Mutations in a helical minibinder against a Treponema SlyX family protein

The binder covered a long, helical surface of the SlyX family protein from a Treponema species. Along this surface ran a strip of alanine, valine, leucine and isoleucine side chains, bordered by polar and charged residues. The binder was a 74-residue minibinder with two helices. All structures here were computed, and each outcome reflects a prediction about the interface, with no affinity measured.

Target sequence: MHTNISKIDRSPLPQFEIAAHRQASIRLCASLVKKAAIDYNLKTARDKELSTDIEIEKRIVALETKLAYLEDFVNQLQDVSVVHSKSIDGITAQCKAMSEKLRELADAAEEIPNRMPPHY

Starting binder sequence: MEEEGEEETEEEERRRRRLRRLAELEARAIALLAALIRSARLAKNGKISPEEMKRRLNRYAEMADIILEEEDRV

Co-folded model of the target and the binder:
Amino acid sequence: MHTNISKIDRSPLPQFEIAAHRQASIRLCASLVKKAAIDYNLKTARDKELSTDIEIEKRIVALETKLAYLEDFVNQLQDVSVVHSKSIDGITAQCKAMSEKLRELADAAEEIPNRMPPHY
Amino acid sequence: MEEEGEEETEEEERRRRRLRRLAELEARAIALLAALIRSARLAKNGKISPEEMKRRLNRYAEMADIILEEEDRV
């Protein structure tokens, strides 16, 4: 008794991992946008209250550094997103081809119920 | 003439549709963050007023909420 090979689960593992990765990226980007909006509004109100130019200058320099890193990060994300889309298409095509080959092999294996070893 | 593939094809198509929607949402989220970074640079350089920057940030935050709501439905 054996499980019919033609019933092999065709859920591609890369598609599940890709979906989780995309959801994480979506949530990260959206939360960074919302946090930046909140921080900017708080900073603007604080600047009106606080008067020390030196402390404000230090915070501006720190923000400039973070902006430069974020700009580079976004550029890389845009490039990677294009590469990921092409890779997903390629992996999907490979999974389809492998599924078709597995069906062919399963059909050939079930051509004759084989329960006896060869004659030796 | 195999009959078994219709349910598998429908499930595969549903997964493919979900991935496309997630990719579109991801592209929108990345573009939104890029727009925010560009606006922050303009505001730092005095190219847009603090009032305009506040308006843009409020708009970006609203768009981010819309993206998150759409992601929950995918």

In the starting model, the binder's first helix laid L19, L22, L25, L32, L33 and L36 along the target between Q15 and A36. The second helix ran alongside, with binder D65 and E71 forming salt bridges to target K34 and R27. Each variant was made from, and compared with, the best design up to that point, called the baseline.

The first variant combined E4P, N45Q and R59A, and the predicted verdict was neutral for binding. Binder positions 4 and 45 lay in the first helix and position 59 in the second, and none made a consistent contact with the target before or after mutation. That probably explains why even a proline and a lost charge were tolerated. Elsewhere, binder I30 lost its contact with target L77. The starting design remained the baseline.

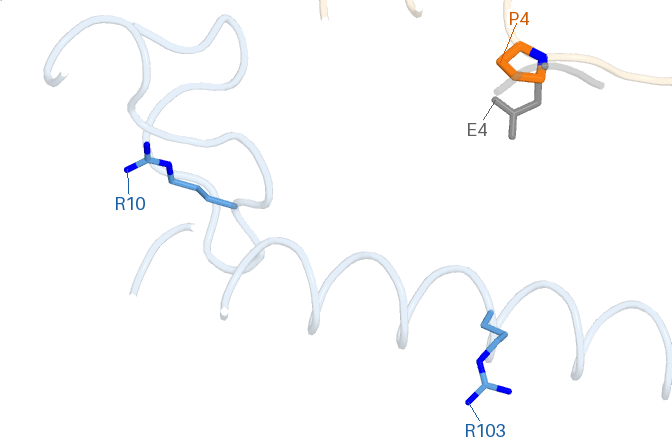
Binder mutation E4P is shown with target R10 and R103, with the old side chain in gray, the new one in orange and target residues in blue. The close-ups each come from a single predicted structure, whose polar contacts are dashed; some don't hold up in repeat predictions, and the text doesn't count them.

For the A43D variant, predicted binding to the target improved greatly. The alanine, late in the first helix, had made no lasting contact, and the aspartate only grazed target Y40. The whole binder shifted, however. Binder R16 gained a salt bridge to target D89, binder E26 met target V74, and binder A29 settled against target C29. In exchange, binder I30 left target L77 and Q78, and binder L33 left target V74. The aspartate's own contact seemed too light to explain so large a gain, which more plausibly came from the new seating. This variant became the baseline.

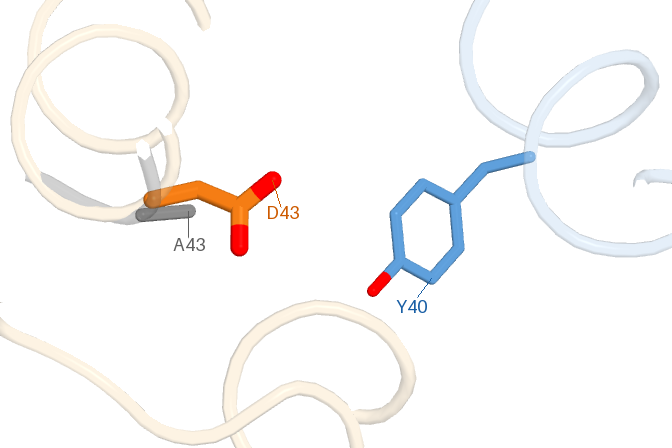
Binder mutation A43D is shown beside target Y40, with the old binder laid onto the new pose.

L57M was predicted to be beneficial for binding relative to the baseline. In the second helix, the leucine had rested against target A37 and Y40, and the methionine kept the same partners. Further along that helix, binder E71 gained packing against target R27. Methionine is longer and more flexible than leucine, and its sulfur sits well against aromatic rings, so it may have fitted the tyrosine more closely. L57M was carried forward.

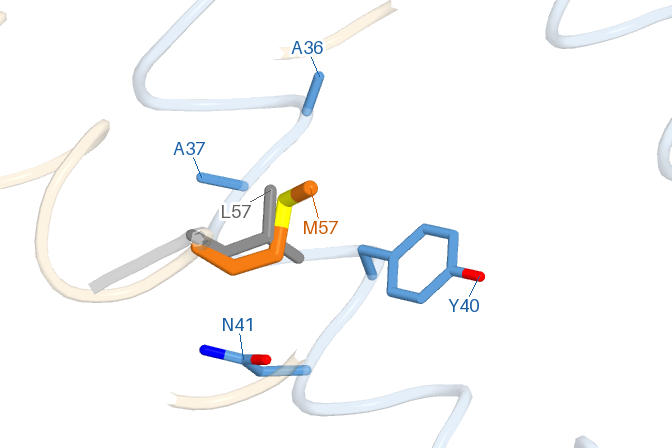
Binder mutation L57M is shown with target A36, A37, Y40 and N41.

When E71Y was introduced, the baseline was expected to remain the better binder. The glutamate, near the end of the binder's second helix, had lain against target Q23, I26 and R27, with a hydrogen bond to Q23 and a salt bridge to R27. Tyrosine still touched target Q23 and I26, but it lost the hydrogen bond to Q23 and offered R27 a hydrogen bond in place of the salt bridge. A neutral hydroxyl was probably a poor substitute for a carboxylate beside this arginine. The mutation was dropped.

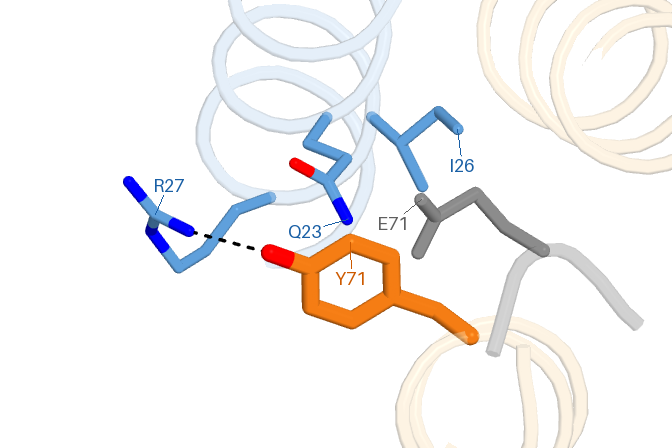
Binder mutation E71Y is shown with target Q23, I26 and R27.

Together, E26A, A40L and Y60H made the design a better predicted binder than the baseline. In the first helix, binder E26 had formed a salt bridge with target R22 and a hydrogen bond with target S25. Alanine gave up both but stayed against target I26 and V74. Binder L40 met target I60 as the alanine had, now with a larger nonpolar side chain, while binder H60 in the second helix brushed target V33 as the tyrosine had. Binder L19 also gained a backbone hydrogen bond to target R22, and binder I30 traded target L70 for target E71.

Removing a charge from a partly nonpolar site may have helped, as may fuller packing against target I60, but no single mutation could be credited. All three entered the baseline.

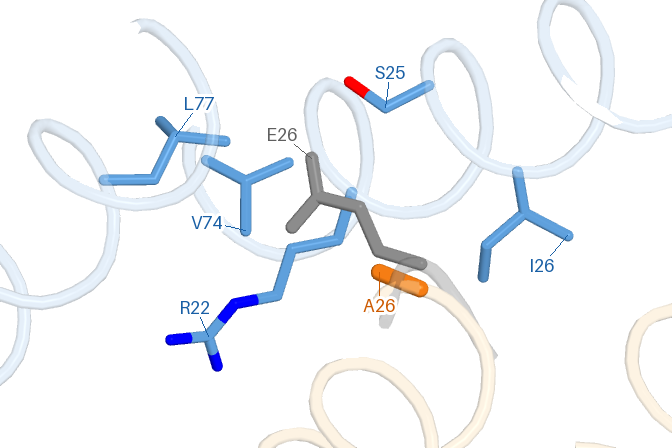
Binder mutation E26A is shown with target R22, S25, I26, V74 and L77.

The next variant carried H60L, and its computed verdict was neutral for binding. The histidine had only skimmed target V33, and the leucine made similarly faint contact with target V33 and A37. At the far end of the interface, binder E12 and R15 reached target I88 and Q15 respectively, and binder R16 formed a hydrogen bond with target S85, without a net gain. Binder position 60 seemed too peripheral for a more hydrophobic side chain to matter, and the baseline kept histidine.

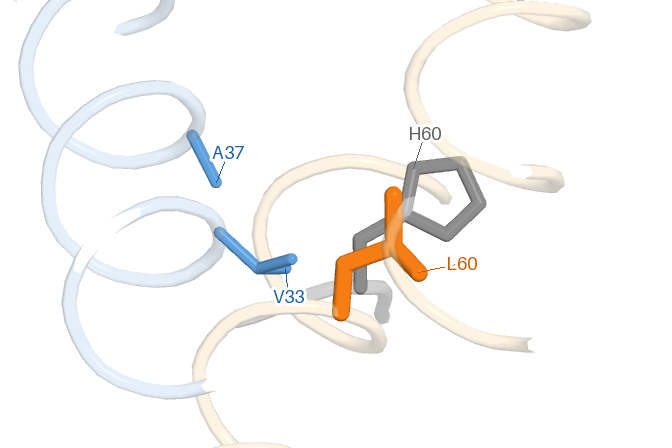
Binder mutation H60L is shown with target V33 and A37.

For the variant with L19V, I67E and L68Y, predicted binding deteriorated sharply. In the baseline, binder L19 in the first helix had covered target Q15, I18 and A19. In the second helix, binder L68 had leaned on target R27 and A30, and binder I67 had just reached target I26. The variant could not be placed reliably on the target, so its contacts were unknown. Valine may have been too short, glutamate unwelcome near an isoleucine, or tyrosine too bulky against the target helix. These possibilities could not be separated, and none of the mutations was kept.

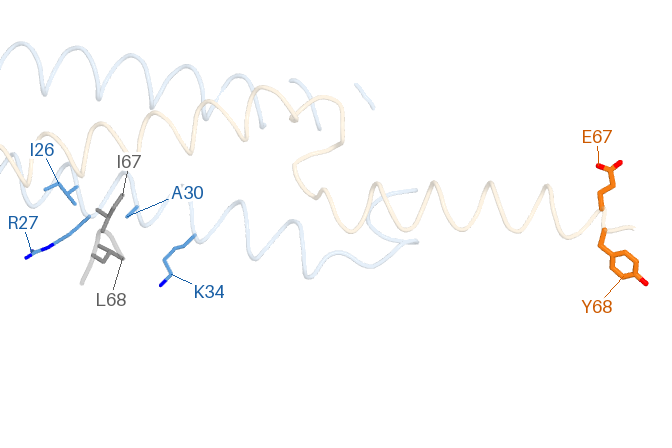
Binder mutations L68Y and I67E are shown with target I26, R27, A30 and K34, with the variant laid onto the earlier design's pose.

The combination of L22F, L32M and A64T was predicted to be highly detrimental to binding. All three positions had faced the target: binder L22 against target A19, R22 and Q23, binder L32 against target V33, and binder A64, from the second helix, against target A30, V33 and K34. No dependable arrangement of the mutated complex emerged. Each new side chain was bulkier or longer than the old one, so crowding of a close fit was a plausible cause, though which mutation mattered was unclear. The baseline stood.

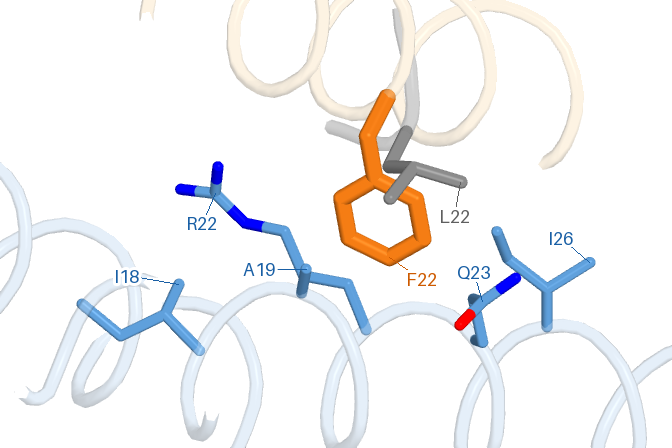
Binder mutation L22F is shown with target I18, A19, R22, Q23 and I26, with the variant superimposed on the earlier design's pose.

With L36A, D43S and K54R in place, the variant was expected to roughly match the baseline as a binder. In the first helix, binder L36 had touched target A36 and A37, whereas the alanine touched target V33. Binder D43 by now lay against target Y40 and formed a hydrogen bond with it, and serine reduced this to a glancing contact. In the second helix, binder K54 had grazed target N41, and the arginine grazed Y40 as well.

Nearby, binder A29 and M57 picked up target I26 and A36 respectively, while binder L33, D65 and E71 lost packing against target C29, K34 and R27. Gains and losses may have offset one another. The variant was not adopted.

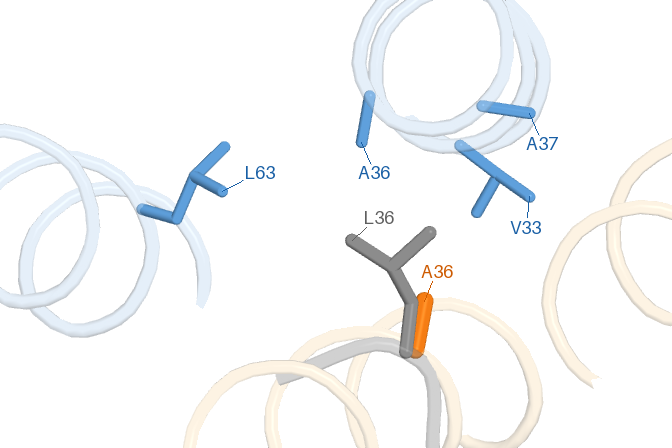
Binder mutation L36A is shown with target V33, A36, A37 and L63.

Relative to the baseline, L19F, A34M and K44Q gave an about equivalent predicted binder. All three lay in the first helix. Binder F19 kept target Q15 and I18 and lay against R22 and S81, but lost target A19 and the backbone hydrogen bond to R22. Binder M34 firmed up a faint contact with target L67. Binder K44 had formed salt bridges with target D53 and E57 and touched I56 and I60, whereas glutamine had only a hydrogen bond to E57 and the contact with I60. Binder R16 also lost its salt bridge to target D89, and binder L33 lost target L32. Added packing may have compensated for the missing charge pairs. The baseline was unchanged.

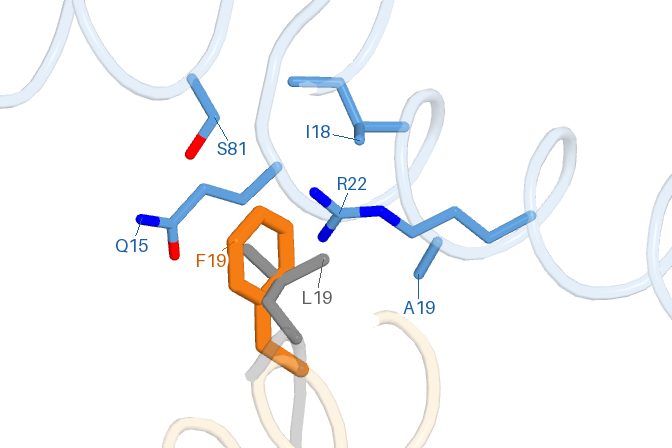
Binder mutation L19F is shown with target Q15, I18, A19, R22 and S81.

The next mutation was A61E, with a predicted verdict of neutral for binding. The alanine, in the second helix, had sat just within reach of target V33, K34 and A37. Glutamate extended along target K34 and I38 but formed no salt bridge with the lysine. The position evidently had room for a longer side chain, although the extra contact brought no clear benefit, and the alanine was retained.

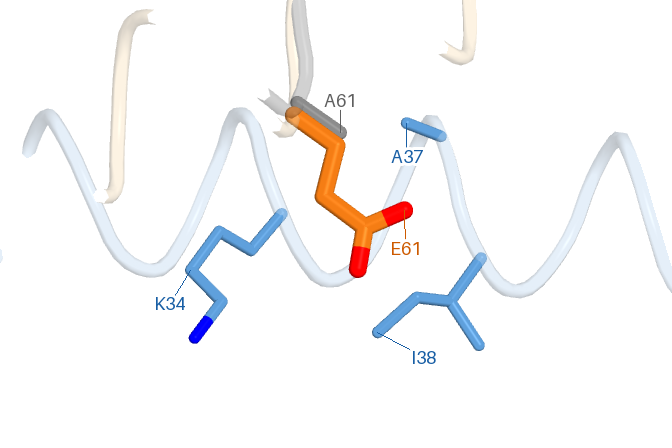
Binder mutation A61E is shown with target K34, A37 and I38.

For the variant with L32I, L33S and A64S, modelled binding became far worse. Binder L33 had occupied the middle of the interface, among target C29, L32, V33 and L67. Binder L32 had rested on target V33, and binder A64 on target A30, V33 and K34. The variant's position on the target was too uncertain to assign new contacts. A small, polar serine at binder position 33 would be expected to leave a hydrophobic site unfilled, but the altered branching at position 32 or the hydroxyl at position 64 could also have contributed. All three mutations were discarded.

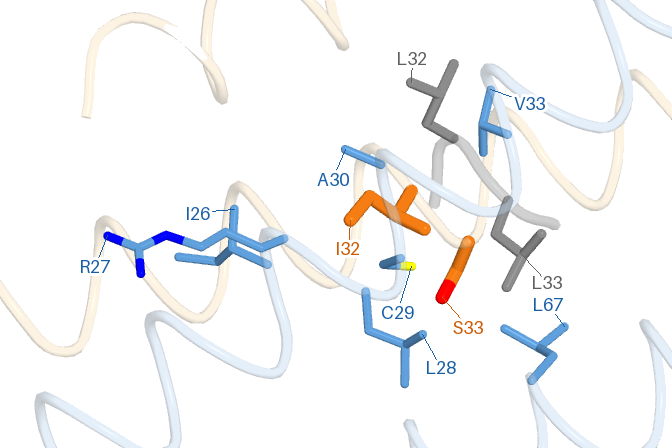
Binder mutations L33S and L32I are shown with target I26, R27, L28, C29, A30, V33 and L67, with the variant laid onto the earlier design's pose.

I30T was predicted to be neutral for binding relative to the baseline. The isoleucine, in the first helix, had contacted target E71 and V74. Threonine kept target E71 and exchanged V74 for C29, while the binder's own E71 lost its packing against target R27. Threonine is branched like isoleucine, and a site bordered by a glutamate may have been polar enough to accept its hydroxyl. The baseline kept isoleucine.

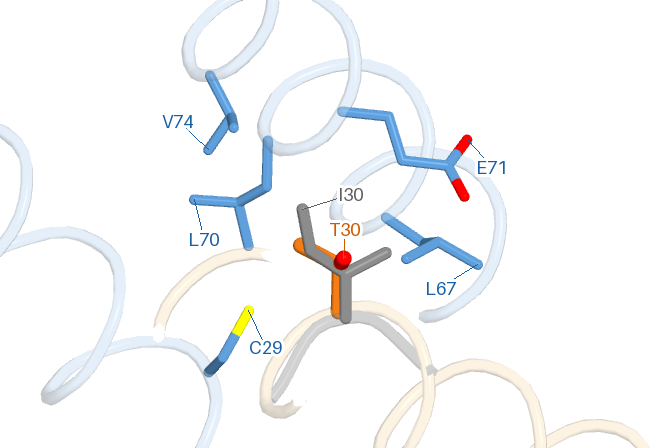
Binder mutation I30T is shown with target C29, L67, L70, E71 and V74.

When I37P was introduced, the baseline was predicted to be by far the better binder. Binder I37 had nestled against target L63, E64 and L67, and with proline there the model gave no trustworthy placement. Proline lacks the backbone amide hydrogen that a helix needs, so it probably bent or loosened the first helix within the binding surface, besides removing the isoleucine's packing. The earlier proline at binder position 4 had been near the chain's end and clear of the interface. I37P was rejected.

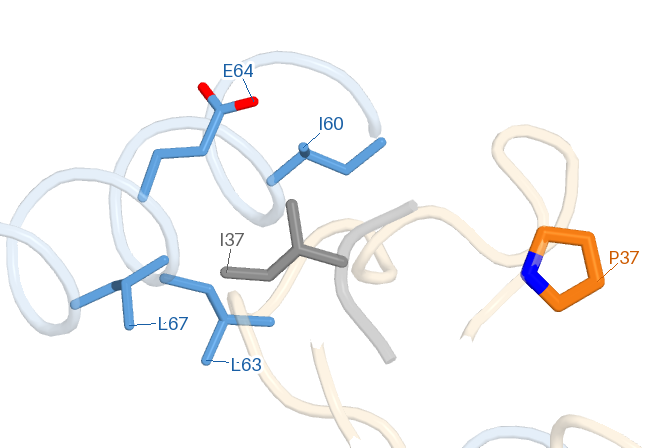
Binder mutation I37P is shown with target I60, L63, E64 and L67, with the variant superimposed on the earlier design's pose.

E2I left the design about equivalent to the baseline in predicted binding. At the very start of the first helix, neither glutamate nor isoleucine engaged the target consistently, so the new hydrophobic side chain presumably had nothing to bury itself against. It was not carried forward.

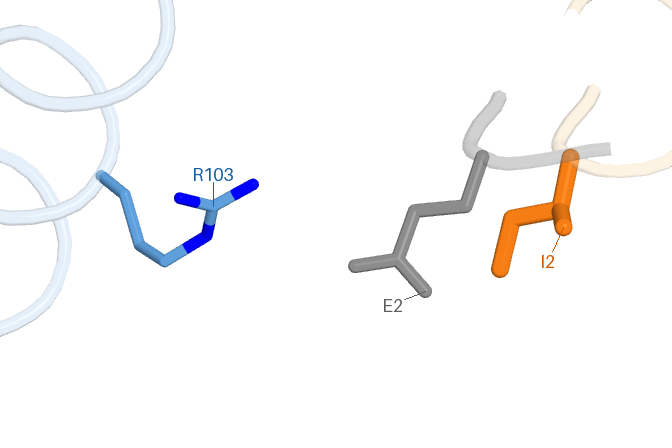
Binder mutation E2I is shown with target R103.

Another variant carried E71K, and the computed verdict was strongly destabilizing for binding. Binder E71 had held a salt bridge to target R27 and a hydrogen bond to target Q23, and had touched target I26. With lysine, no reliable bound arrangement was found. The reversed charge probably repelled the arginine. This reading also fitted E71Y, since removing the negative charge had hurt and reversing it hurt much more. The glutamate stayed.

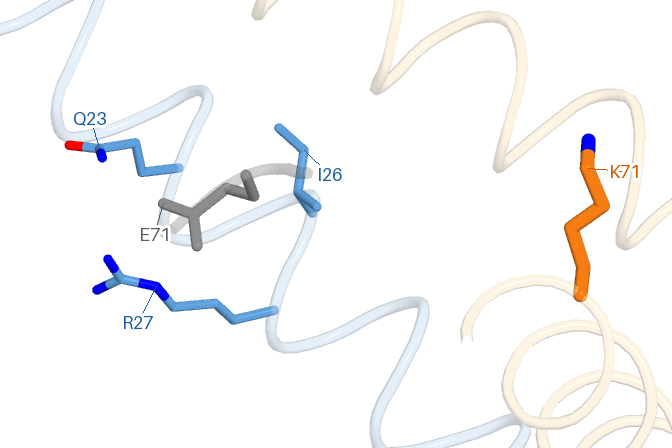
Binder mutation E71K is shown with target Q23, I26 and R27, with the variant laid onto the earlier design's pose.

For the A26V variant, predicted binding persisted essentially unchanged. In the first helix, valine kept the alanine's contacts with target I26 and V74 and added target R22. Meanwhile binder L33 lost target C29, binder D43 lost its hydrogen bond to target Y40, and binder E71 lost packing against target R27. The site appeared to accept either small nonpolar side chain, with the local gain perhaps cancelled by loosening elsewhere. The baseline kept alanine.

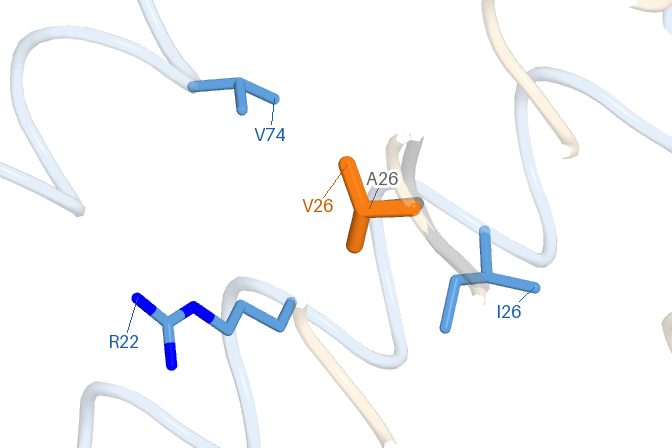
Binder mutation A26V is shown with target R22, I26 and V74.

The best design overall carried E26A, A40L, A43D, L57M and Y60H. It was predicted to bind far better than the starting design, and its interface was modelled with confidence.

Final binder sequence: MEEEGEEETEEEERRRRRLRRLAELAARAIALLAALIRSLRLDKNGKISPEEMKRRMNRHAEMADIILEEEDRV

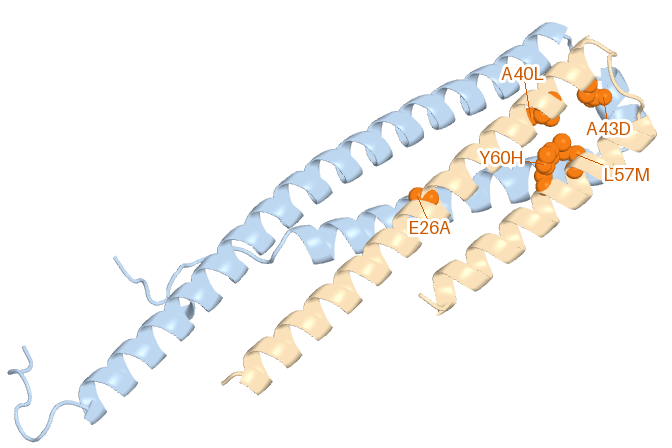
The whole final complex is shown with the target in pale blue, the binder in pale orange and the side chains that differ from the start as orange spheres.

The predictions favored unbroken binder helices presenting a close-fitting nonpolar face. On the first helix, binder L19, L22, L25, A29, L32 and L33 followed the target from Q15 to V33, while binder I37 and L40 covered target I60 to L67. On the second, binder A64 and L68 lay near target A30, and methionine was favored over leucine at binder position 57, beside target Y40. Alanine or valine suited binder position 26. Aspartate at binder position 43 brought the largest gain, along with a shift in pose, although serine was later tolerated there in company with other mutations.

Among the surrounding charges, the clearest preference was for an acidic side chain at binder position 71, opposite target R27. Binder D65 paired with target K34, and binder R16, R41 and K44 met the target's acidic residues, though one variant lost the R16 and K44 salt bridges at no net cost. The predictions disfavored tyrosine and especially lysine at binder position 71, proline at position 37, and combined mutations that changed the size, shape or polarity of the nonpolar face at positions 19, 67 and 68, at 22, 32 and 64, or at 32, 33 and 64.